Designing an antibody Fv against a MoaD/ThiS family protein

The target was a MoaD/ThiS family protein from Candidatus Thorarchaeota, possibly a single domain of it. Its binding site combined nonpolar strand residues with a helical segment and loops bearing charges of both signs.

Target sequence: MVTHVSDTAIKTRIRKLIVTEPKTVAQLLLELELSDDHVVLIGGKRVALDYQLEENDSVVVLPRIAGG

Starting Fv: VH: QVQLVQSGAEVKKPGASVKVSCKASGYTFTEYYIQWVRQAPGQGLEWMGEIYAKSGKAEYTENFKDRVTMTRDTSTSTVYMELSSLRSEDTAVYYCAREYTLDNYIIALDVWGQGTLVTVSS VL: DIQMTQSPSSLSASVGDRVTITCGASENIYFYLNWYQQKPGKAPKLLIYGADSLADGVPSRFSGSGSGTDFTLTISSLQPEDFATYYCQNLISRPITFGQGTKVEIK

Predicted structure:
């Protein structure tokens, strides 16, 4: 899915990826084997789990931090 | 220019409900989350939950999930927070705040409403 | 939940003093830490985002540093208008958590 990692992504531990087919944010996270408490950005704006992604959308996923 | 304006102060009795409004202007309302944070007198800030303005999808902290409902009206660019079964310890200033992403990946609460004092007393 | 612990809880300092406030996170939050300033009777105002970046309109006497679990807010030369309570915040995870606050009083 995503192979390119920028200096910013390494330092911030973010994932940048391109959506290959229409799906919701929840479906994307499930495919990535990530929990649904991850923060997802589209165009630099946080979106909810029910947000509809389209083919070729550029997505950023922030790292998950488990609360204690 | 970006502004959040909240409804006025409320006085309530224990067991009642309160609904606080937060009207947004100066930006595209549906593109952002709105956070709700309260502050009891002399105390710190306590996060209550959030709502995505586009879909109305809301998430609440465990402490409030059974008593709080967050909704929005996109035609008036307004979010609402309703807290039920009020107790004296719910006396606080209630704030709405816009969640904004700085530098394309840093999330912060960049604009806050003026606050709404809710007093719960017998 | 990620606990945010500020130190000190309060302090008194003179105009011109260098003031340092610390914030510890119970887990690694990388640099996803914000600082807010709240003056009496007012809503909080974003001061520093991403540990070290000044929000628009914030004077250069304010600075932030740190990453991981240990963060610092510094006021290089305290001014009378800096009387306020300062809060650190984790926003990268849910629930959102704030430090308990540090009240700065001017002598």
């Amino acid at each position: 899915m995503v192979t390119h990692v920028s200096d910013t992504a390494i330092k911030t531990r973010i994932r940048k990826l391109i959506v290959t087919e229409p799906k919701t944010v929840a479906q994307l996270l499930l495919e990535l084997e990530l929990s649904d408490d991850h923060v997802v950005l589209i165009g630099g704006k946080r979106v909810a789990l029910d947000y509809q992604l389209e083919e070729n959308d550029s997505v950023v996923v922030l790292p998950r931090i488990a609360g204690g | 220019q970006v502004q959040l304006v909240q409804s006025g102060a409320e006085v309530k009795k224990p067991g009642a409900s309160v609904k606080v409004s937060c009207k947004a202007s100066g930006y595209t309302f549906t593109e952002y989350y709105i956070q709700w944070v309260r502050q009891a007198p002399g105390q710190g800030l306590e996060w209550m939950g959030e709502i995505y303005a586009k879909s109305g999808k809301a998430e609440y902290t465990e402490n409030f999930k059974d008593r709080v409902t967050m909704t929005r009206d996109t035609s008036t660019s307004t979010v609402y927070m309703e807290l039920s079964s009020l107790r004296s310890e719910d006396t606080a200033v209630y704030y709405c705040a816009r969640e904004y992403t700085l530098d394309n990946y840093i999330i912060a609460l960049d604009v806050w409403g003026q606050g709404t004092l809710v007093t719960v007393s017998s | 939940d990620i606990q945010m612990t500020q130190s000190p809880s309060s302090l008194s300092a003179s105009v011109g003093d260098r003031v340092t406030i610390t914030c510890g996170a119970s887990e690694n939050i990388y640099f996803y830490l914000n600082w807010y300033q709240q003056k009496p009777g007012k809503a909080p105002k974003l001061l520093i985002y991403g540990a070290d970046s000044l929000a628009d309109g914030v004077p250069s006497r304010f600075s932030g540093s740190g990453s991981g679990t240990d963060f610092t807010l510094t006021i290089s030369s305290l001014q009378p208008e800096d009387f306020a309570t300062y809060y650190c915040q984790n926003l990268i995870s849910r629930p959102i958590t704030f430090g308990q606050g540090t009240k700065v009083e001017i002598k």

All structures and binding outcomes here were predicted by computation, and none came from an assay. H: and L: mark the binder's heavy and light chains, target residues have no prefix, and numbering is sequential along each chain. Each mutant was built on and compared with the running best, initially the starting Fv.

1. H:Y33K/H:K54M/L:F31W gave a predicted loss. H:Y33 had rested on R46, V47 and A48, H:K54 had grazed Y51, and L:F31 had met K11 and T12. The mutant could not be placed reliably, but a lysine near R46 may have traded aromatic packing for repulsion.

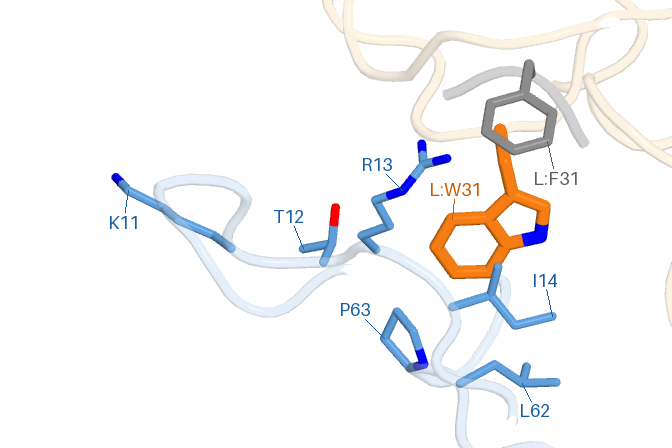
L:F31W near target K11 and T12, with the old side chain gray, the new one orange and target residues blue. Each close-up shows one of several predicted models, with close polar atoms joined by dashes; some don't hold up in repeat predictions, and the text doesn't count them.

2. H:E31D brought a predicted gain and became the running best. In CDR-H1, both glutamate and aspartate lay against K45 and formed a salt bridge with it. The shorter acid was preferred, though the contacts did not show why.

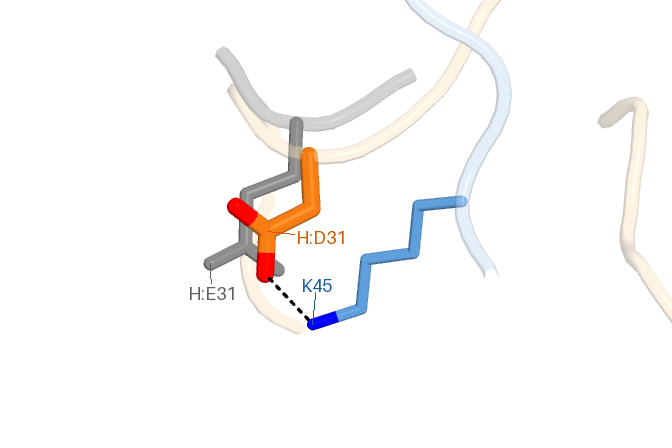
H:E31D beside target K45.

3. H:E99Y/H:I107S produced a large predicted loss. In CDR-H3, H:E99 had formed a salt bridge with R46, and H:I107 had touched R46 and L62. No dependable complex emerged, plausibly because the arginine lost a countercharge and nonpolar cover together.

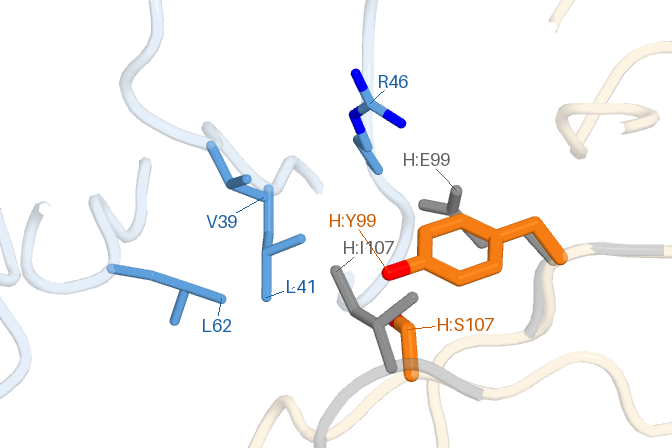
H:E99Y/H:I107S overlaid on the earlier pose, near target R46 and L62.

4. With H:Y52M/H:I107V/L:F31L came a large predicted loss. H:Y52 had covered V47, A48 and Y51, H:I107 had met R46 and L62, and L:F31 had leaned on K11. The new arrangement was uncertain, but removing rings and shortening the isoleucine probably thinned the packing.

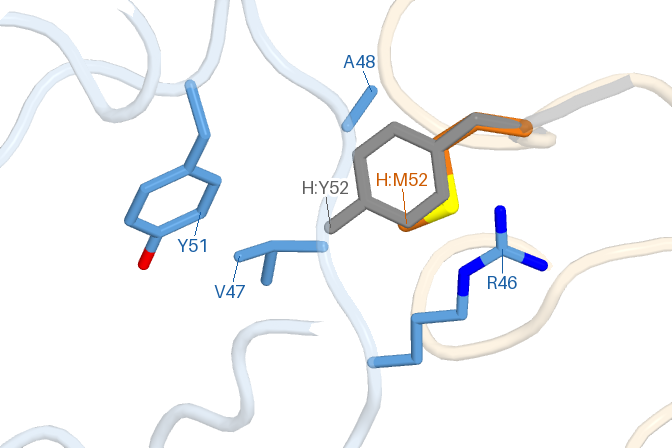
H:Y52M overlaid on the earlier pose, near target V47, A48 and Y51.

5. H:Y33V/H:Y52T led to a large predicted loss. Together the tyrosines had spanned R46, V47, A48 and Y51. Short, branched side chains presumably could not cover that loop, and the mutant had no trustworthy placement.

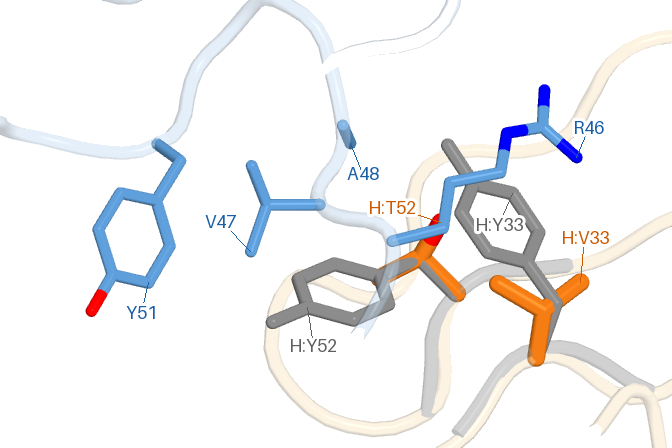
H:Y33V/H:Y52T overlaid on the earlier pose, with target R46, V47, A48 and Y51.

6. H:T101V/H:L102S/L:R94K gave a predicted gain and was carried forward. H:T101 had hydrogen-bonded to the G44 backbone, whereas the similarly sized, nonpolar valine settled against L41. Neither residue at H:102 made lasting contact, and L:94 kept a positive charge near R46. Elsewhere H:Y105 reached L62 and H:I107 reached V39, while some light-chain packing on R13, P63 and I65 disappeared. Better hydrophobic contact with the strands may have helped, though no mutation was tested alone.

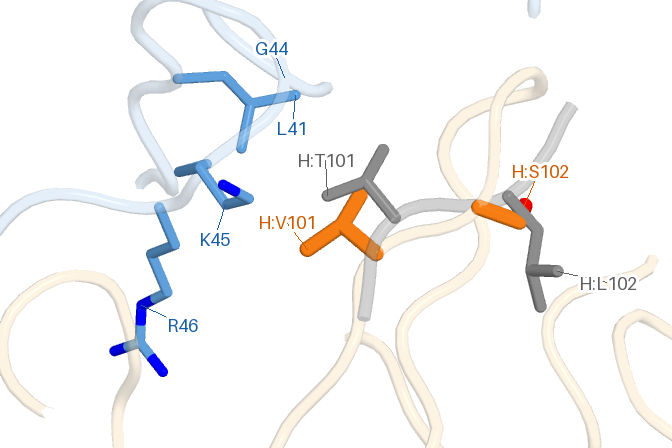
H:T101V/H:L102S near target L41 and G44.

7. For H:Y105G/L:Y30G/L:K94T, the result was a large predicted loss. H:Y105 had lain across I14, L41, V60 and L62. L:Y30 had touched I10 and I65 and hydrogen-bonded to R13, while L:K94 had sat near R46. No reliable pose remained, probably because the glycines removed broad packing surfaces and loosened their loops.

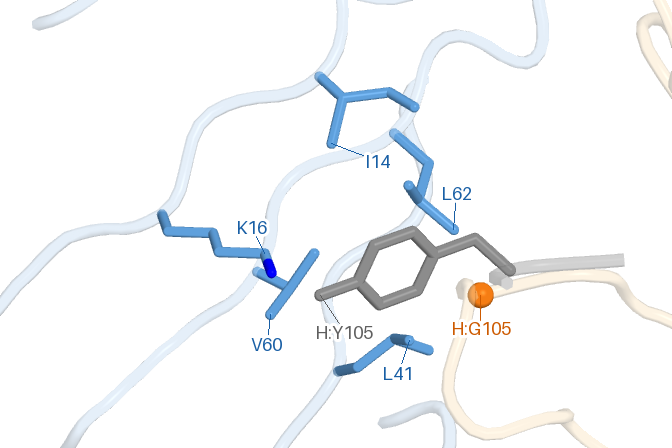
H:Y105G with target I14, K16, L41, V60 and L62.

8. H:Y33R/L:I92N yielded a large predicted loss. H:Y33 had contacted R46 and A48, and L:I92 had contacted I65. The mutant's position was unresolved, but arginine beside arginine and a polar amide beside isoleucine were both plausible mismatches.

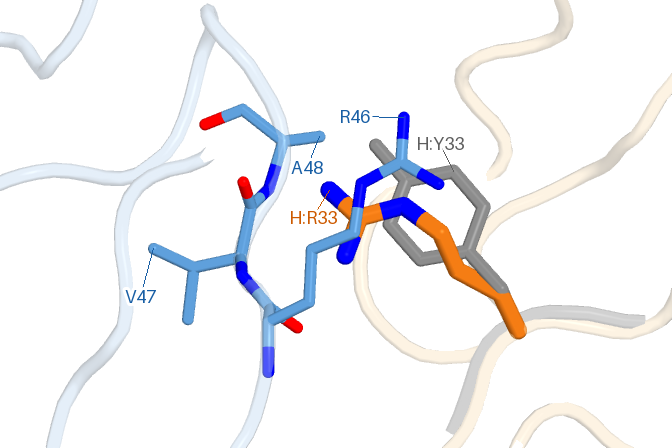
H:Y33R overlaid on the earlier pose, near target R46, V47 and A48.

9. H:K57S/L:P95V produced a predicted gain and became the running best. H:K57 had pressed against A48 and D50, which serine only brushed. L:95 had no persistent contact before or after, but its neighbour L:K94 gained packing on D37 and a hydrogen bond to the D36 backbone. Replacing proline may have let CDR-L3 adjust, although the mutations' effects were not separated.

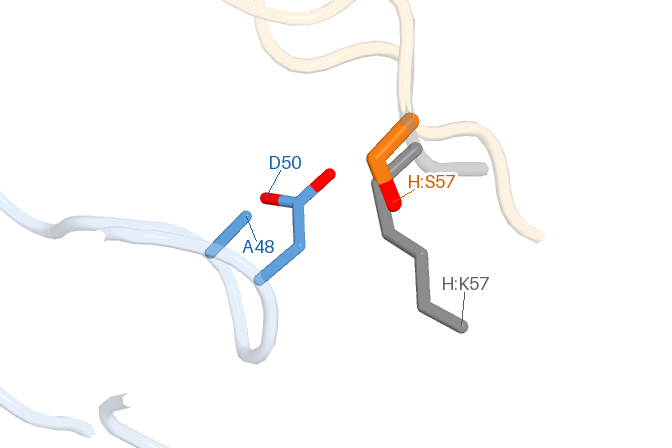
H:K57S beside target A48 and D50.

10. H:Y52L/H:S55R brought a large predicted loss. H:Y52 had covered V47, A48 and Y51, and H:S55 had hydrogen-bonded to D50. No convincing complex was modelled. Leucine may have matched the loop poorly, or arginine may have been too bulky despite complementing D50 in charge.

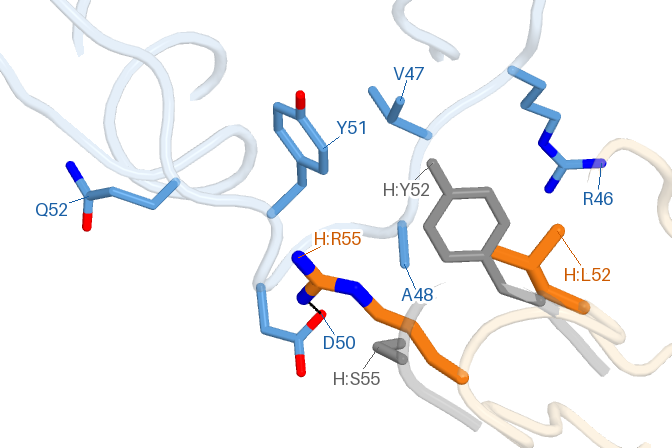
H:Y52L/H:S55R near target V47, A48, D50 and Y51.

11. H:Y33V/H:E50G/L:N28H resulted in a large predicted loss. Valine kept the tyrosine's contact with R46 but not with V47 or A48, and glycine removed a salt bridge to R46. L:28 still only skimmed I65. H:Y52 switched from Y51 to R46, and H:S55 lost its bond to D50. New hydrogen bonds to K45 and R46 apparently could not compensate.

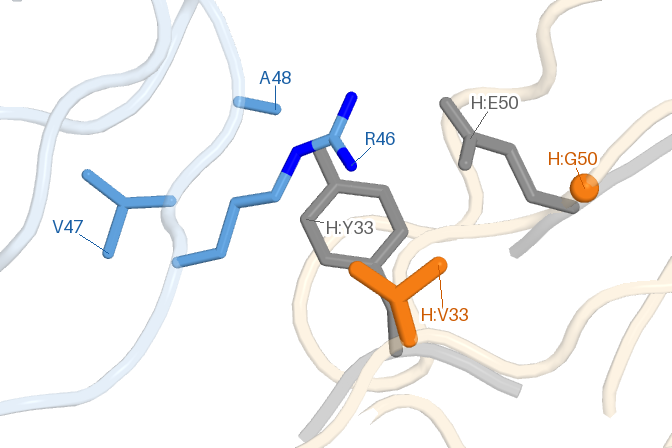
H:Y33V/H:E50G with target R46, V47 and A48.

12. H:Y52F gave a predicted loss. Phenylalanine retained the packing on V47, A48 and Y51, and L:F31 gained contact with D7. This single mutation suggested that the hydroxyl mattered, for reasons the contacts left unexplained.

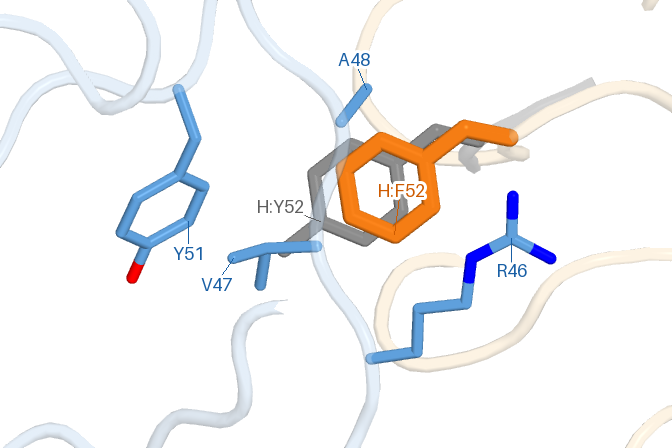
H:Y52F beside target V47, A48 and Y51.

13. With L:Y30D/L:L91A came a predicted gain, and both mutations were kept. L:Y30 had rested on I65, whereas aspartate lay against I10 and hydrogen-bonded to its backbone. L:91 made no stable contact in either form. L:Y32 and L:I92 also reached I10, and L:I92 formed a backbone hydrogen bond with I65 as L:S93 lost its own bond there. L:K94 left both D36 and the like-charged R46. The smaller side chains may have let the light-chain loops settle around I10.

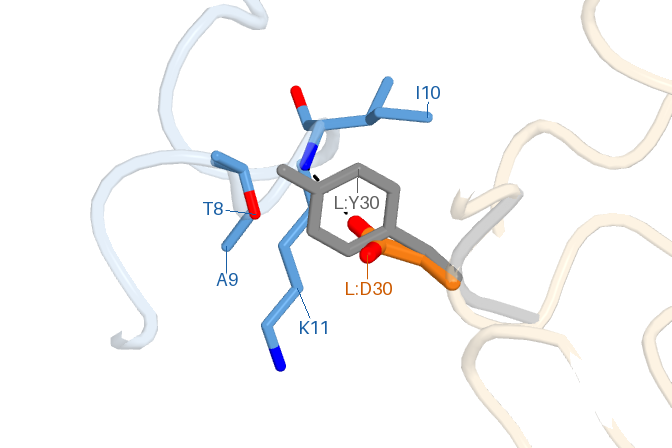
L:Y30D near target A9, I10 and K11, with the old binder overlaid on the new pose.

14. H:Y32N/H:V101Y/L:F31L produced a large predicted loss. Asparagine scarcely reached K45, where H:Y32 had packed, and L:31 moved from K11 to D7. Tyrosine at H:101 spread beyond L41 to V39, R46 and L62, while H:I107 lost V39 and the light chain lost some contact with I65. The larger ring may have displaced its neighbours.

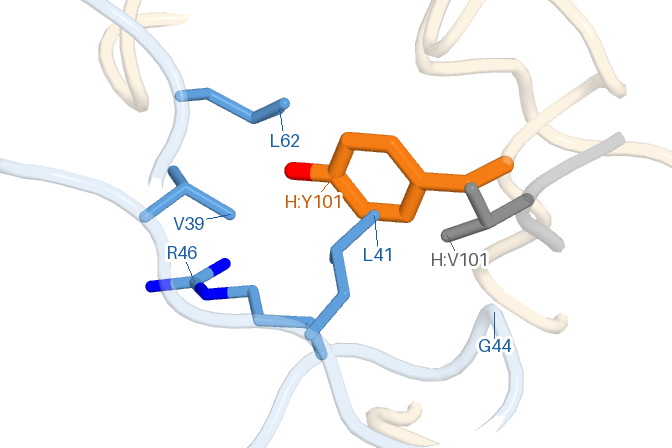
H:V101Y with target V39, L41, R46 and L62.

15. For H:K54R/H:I107P/L:K94R, the outcome was a predicted loss. H:54 stayed against Y51, and H:107 exchanged V39 for L62. L:K94 had by now made a salt bridge with D37 and a backbone hydrogen bond with I65, whereas arginine merely rested on D37. H:Y52 also left Y51, and L:D30 lost its bond to I10. The missing polar interactions offered one likely explanation.

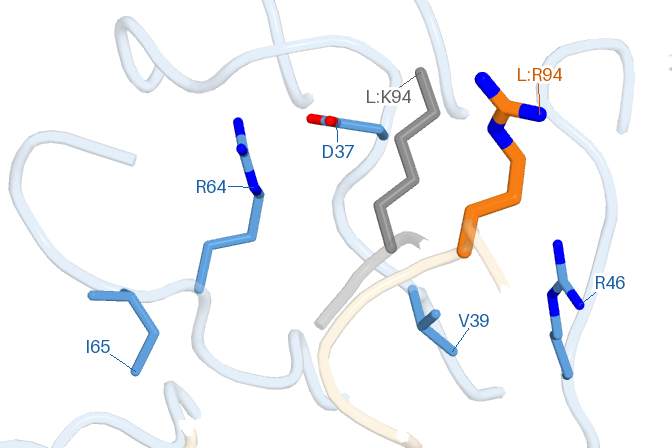
L:K94R near target D37, R46 and I65.

16. H:V101L/L:I29V/L:S93V led to a large predicted loss. Leucine kept the contact with L41, L:29 lost its faint contact with I10 and I65, and L:93 moved from I65 to V39 and R46. The binder shifted, with H:Y105 leaving K16 and H:I107 leaving V39. Added bulk at H:101 or L:93 may have disturbed the fit.

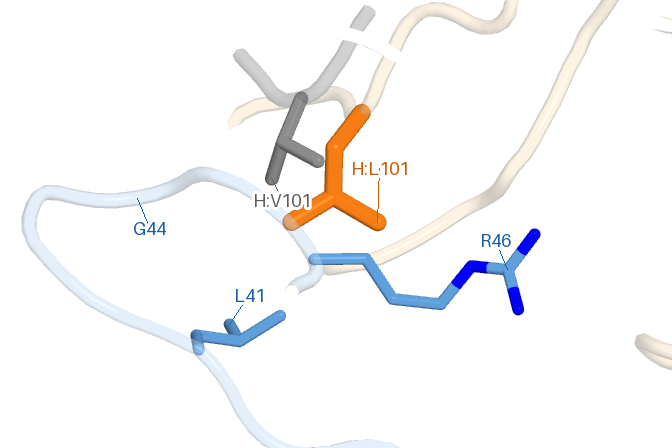
H:V101L beside target L41, G44 and R46.

17. H:S55N/H:V101Y gave a large predicted loss. Asparagine preserved the hydrogen bond to D50, while tyrosine again extended from L41 to V39, R46 and L62. H:I107 lost V39, and L:I92 and L:K94 lost their backbone bonds with I65. The resemblance to mutant 14 suggested crowding at H:101, though that mutation was never isolated.

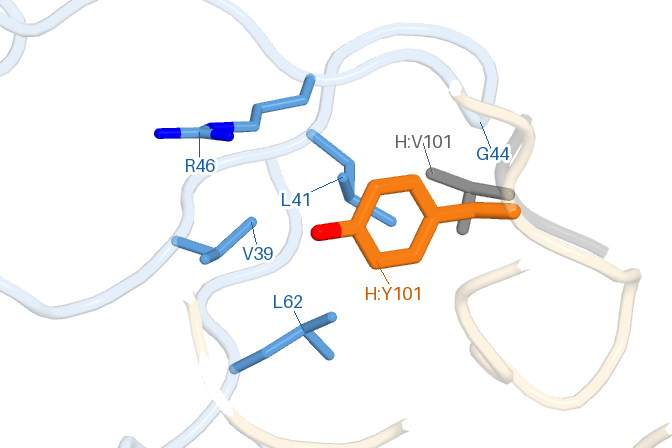
H:V101Y among target V39, L41, G44, R46 and L62.

The best design overall was mutant 13, a large predicted gain over the start with a confidently modelled interface. It carried H:E31D/H:K57S/H:T101V/H:L102S and L:Y30D/L:L91A/L:R94K/L:P95V.

Final Fv: VH: QVQLVQSGAEVKKPGASVKVSCKASGYTFTDYYIQWVRQAPGQGLEWMGEIYAKSGSAEYTENFKDRVTMTRDTSTSTVYMELSSLRSEDTAVYYCAREYVSDNYIIALDVWGQGTLVTVSS VL: DIQMTQSPSSLSASVGDRVTITCGASENIDFYLNWYQQKPGKAPKLLIYGADSLADGVPSRFSGSGSGTDFTLTISSLQPEDFATYYCQNAISKVITFGQGTKVEIK

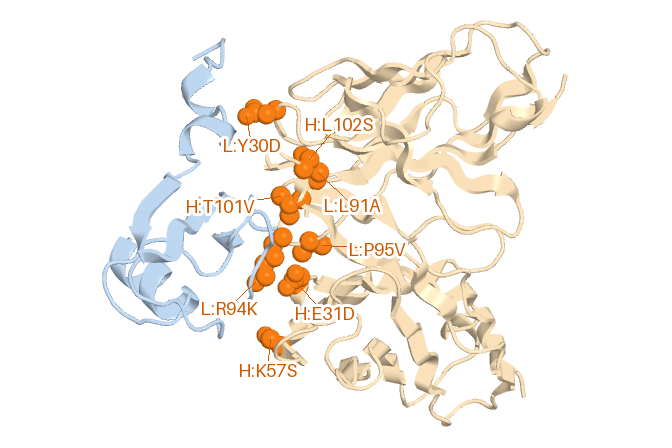
The final complex, with the target pale blue, the binder pale orange and side chains that differ from the start as orange spheres.

On the target loop from K45 to Y51, the predictions favored acids and rings: aspartate at H:31 beside K45, glutamates at H:50 and H:99 paired with R46, and tyrosines at H:33 and H:52. On the nonpolar strands, they favored a broad ring at H:105, supported by compact H:V101 and by H:I107. In the preferred light chain, L:D30 bonded to the I10 backbone, nonpolar L:I92 met I10 and I65, and L:K94 paired with D37. Only the preferences at H:31 and H:52 rested on single mutations. The predictions disfavored designs that put positive charge at H:33, removed acids around R46, replaced the tyrosines at H:33, H:52 or H:105, or enlarged H:101.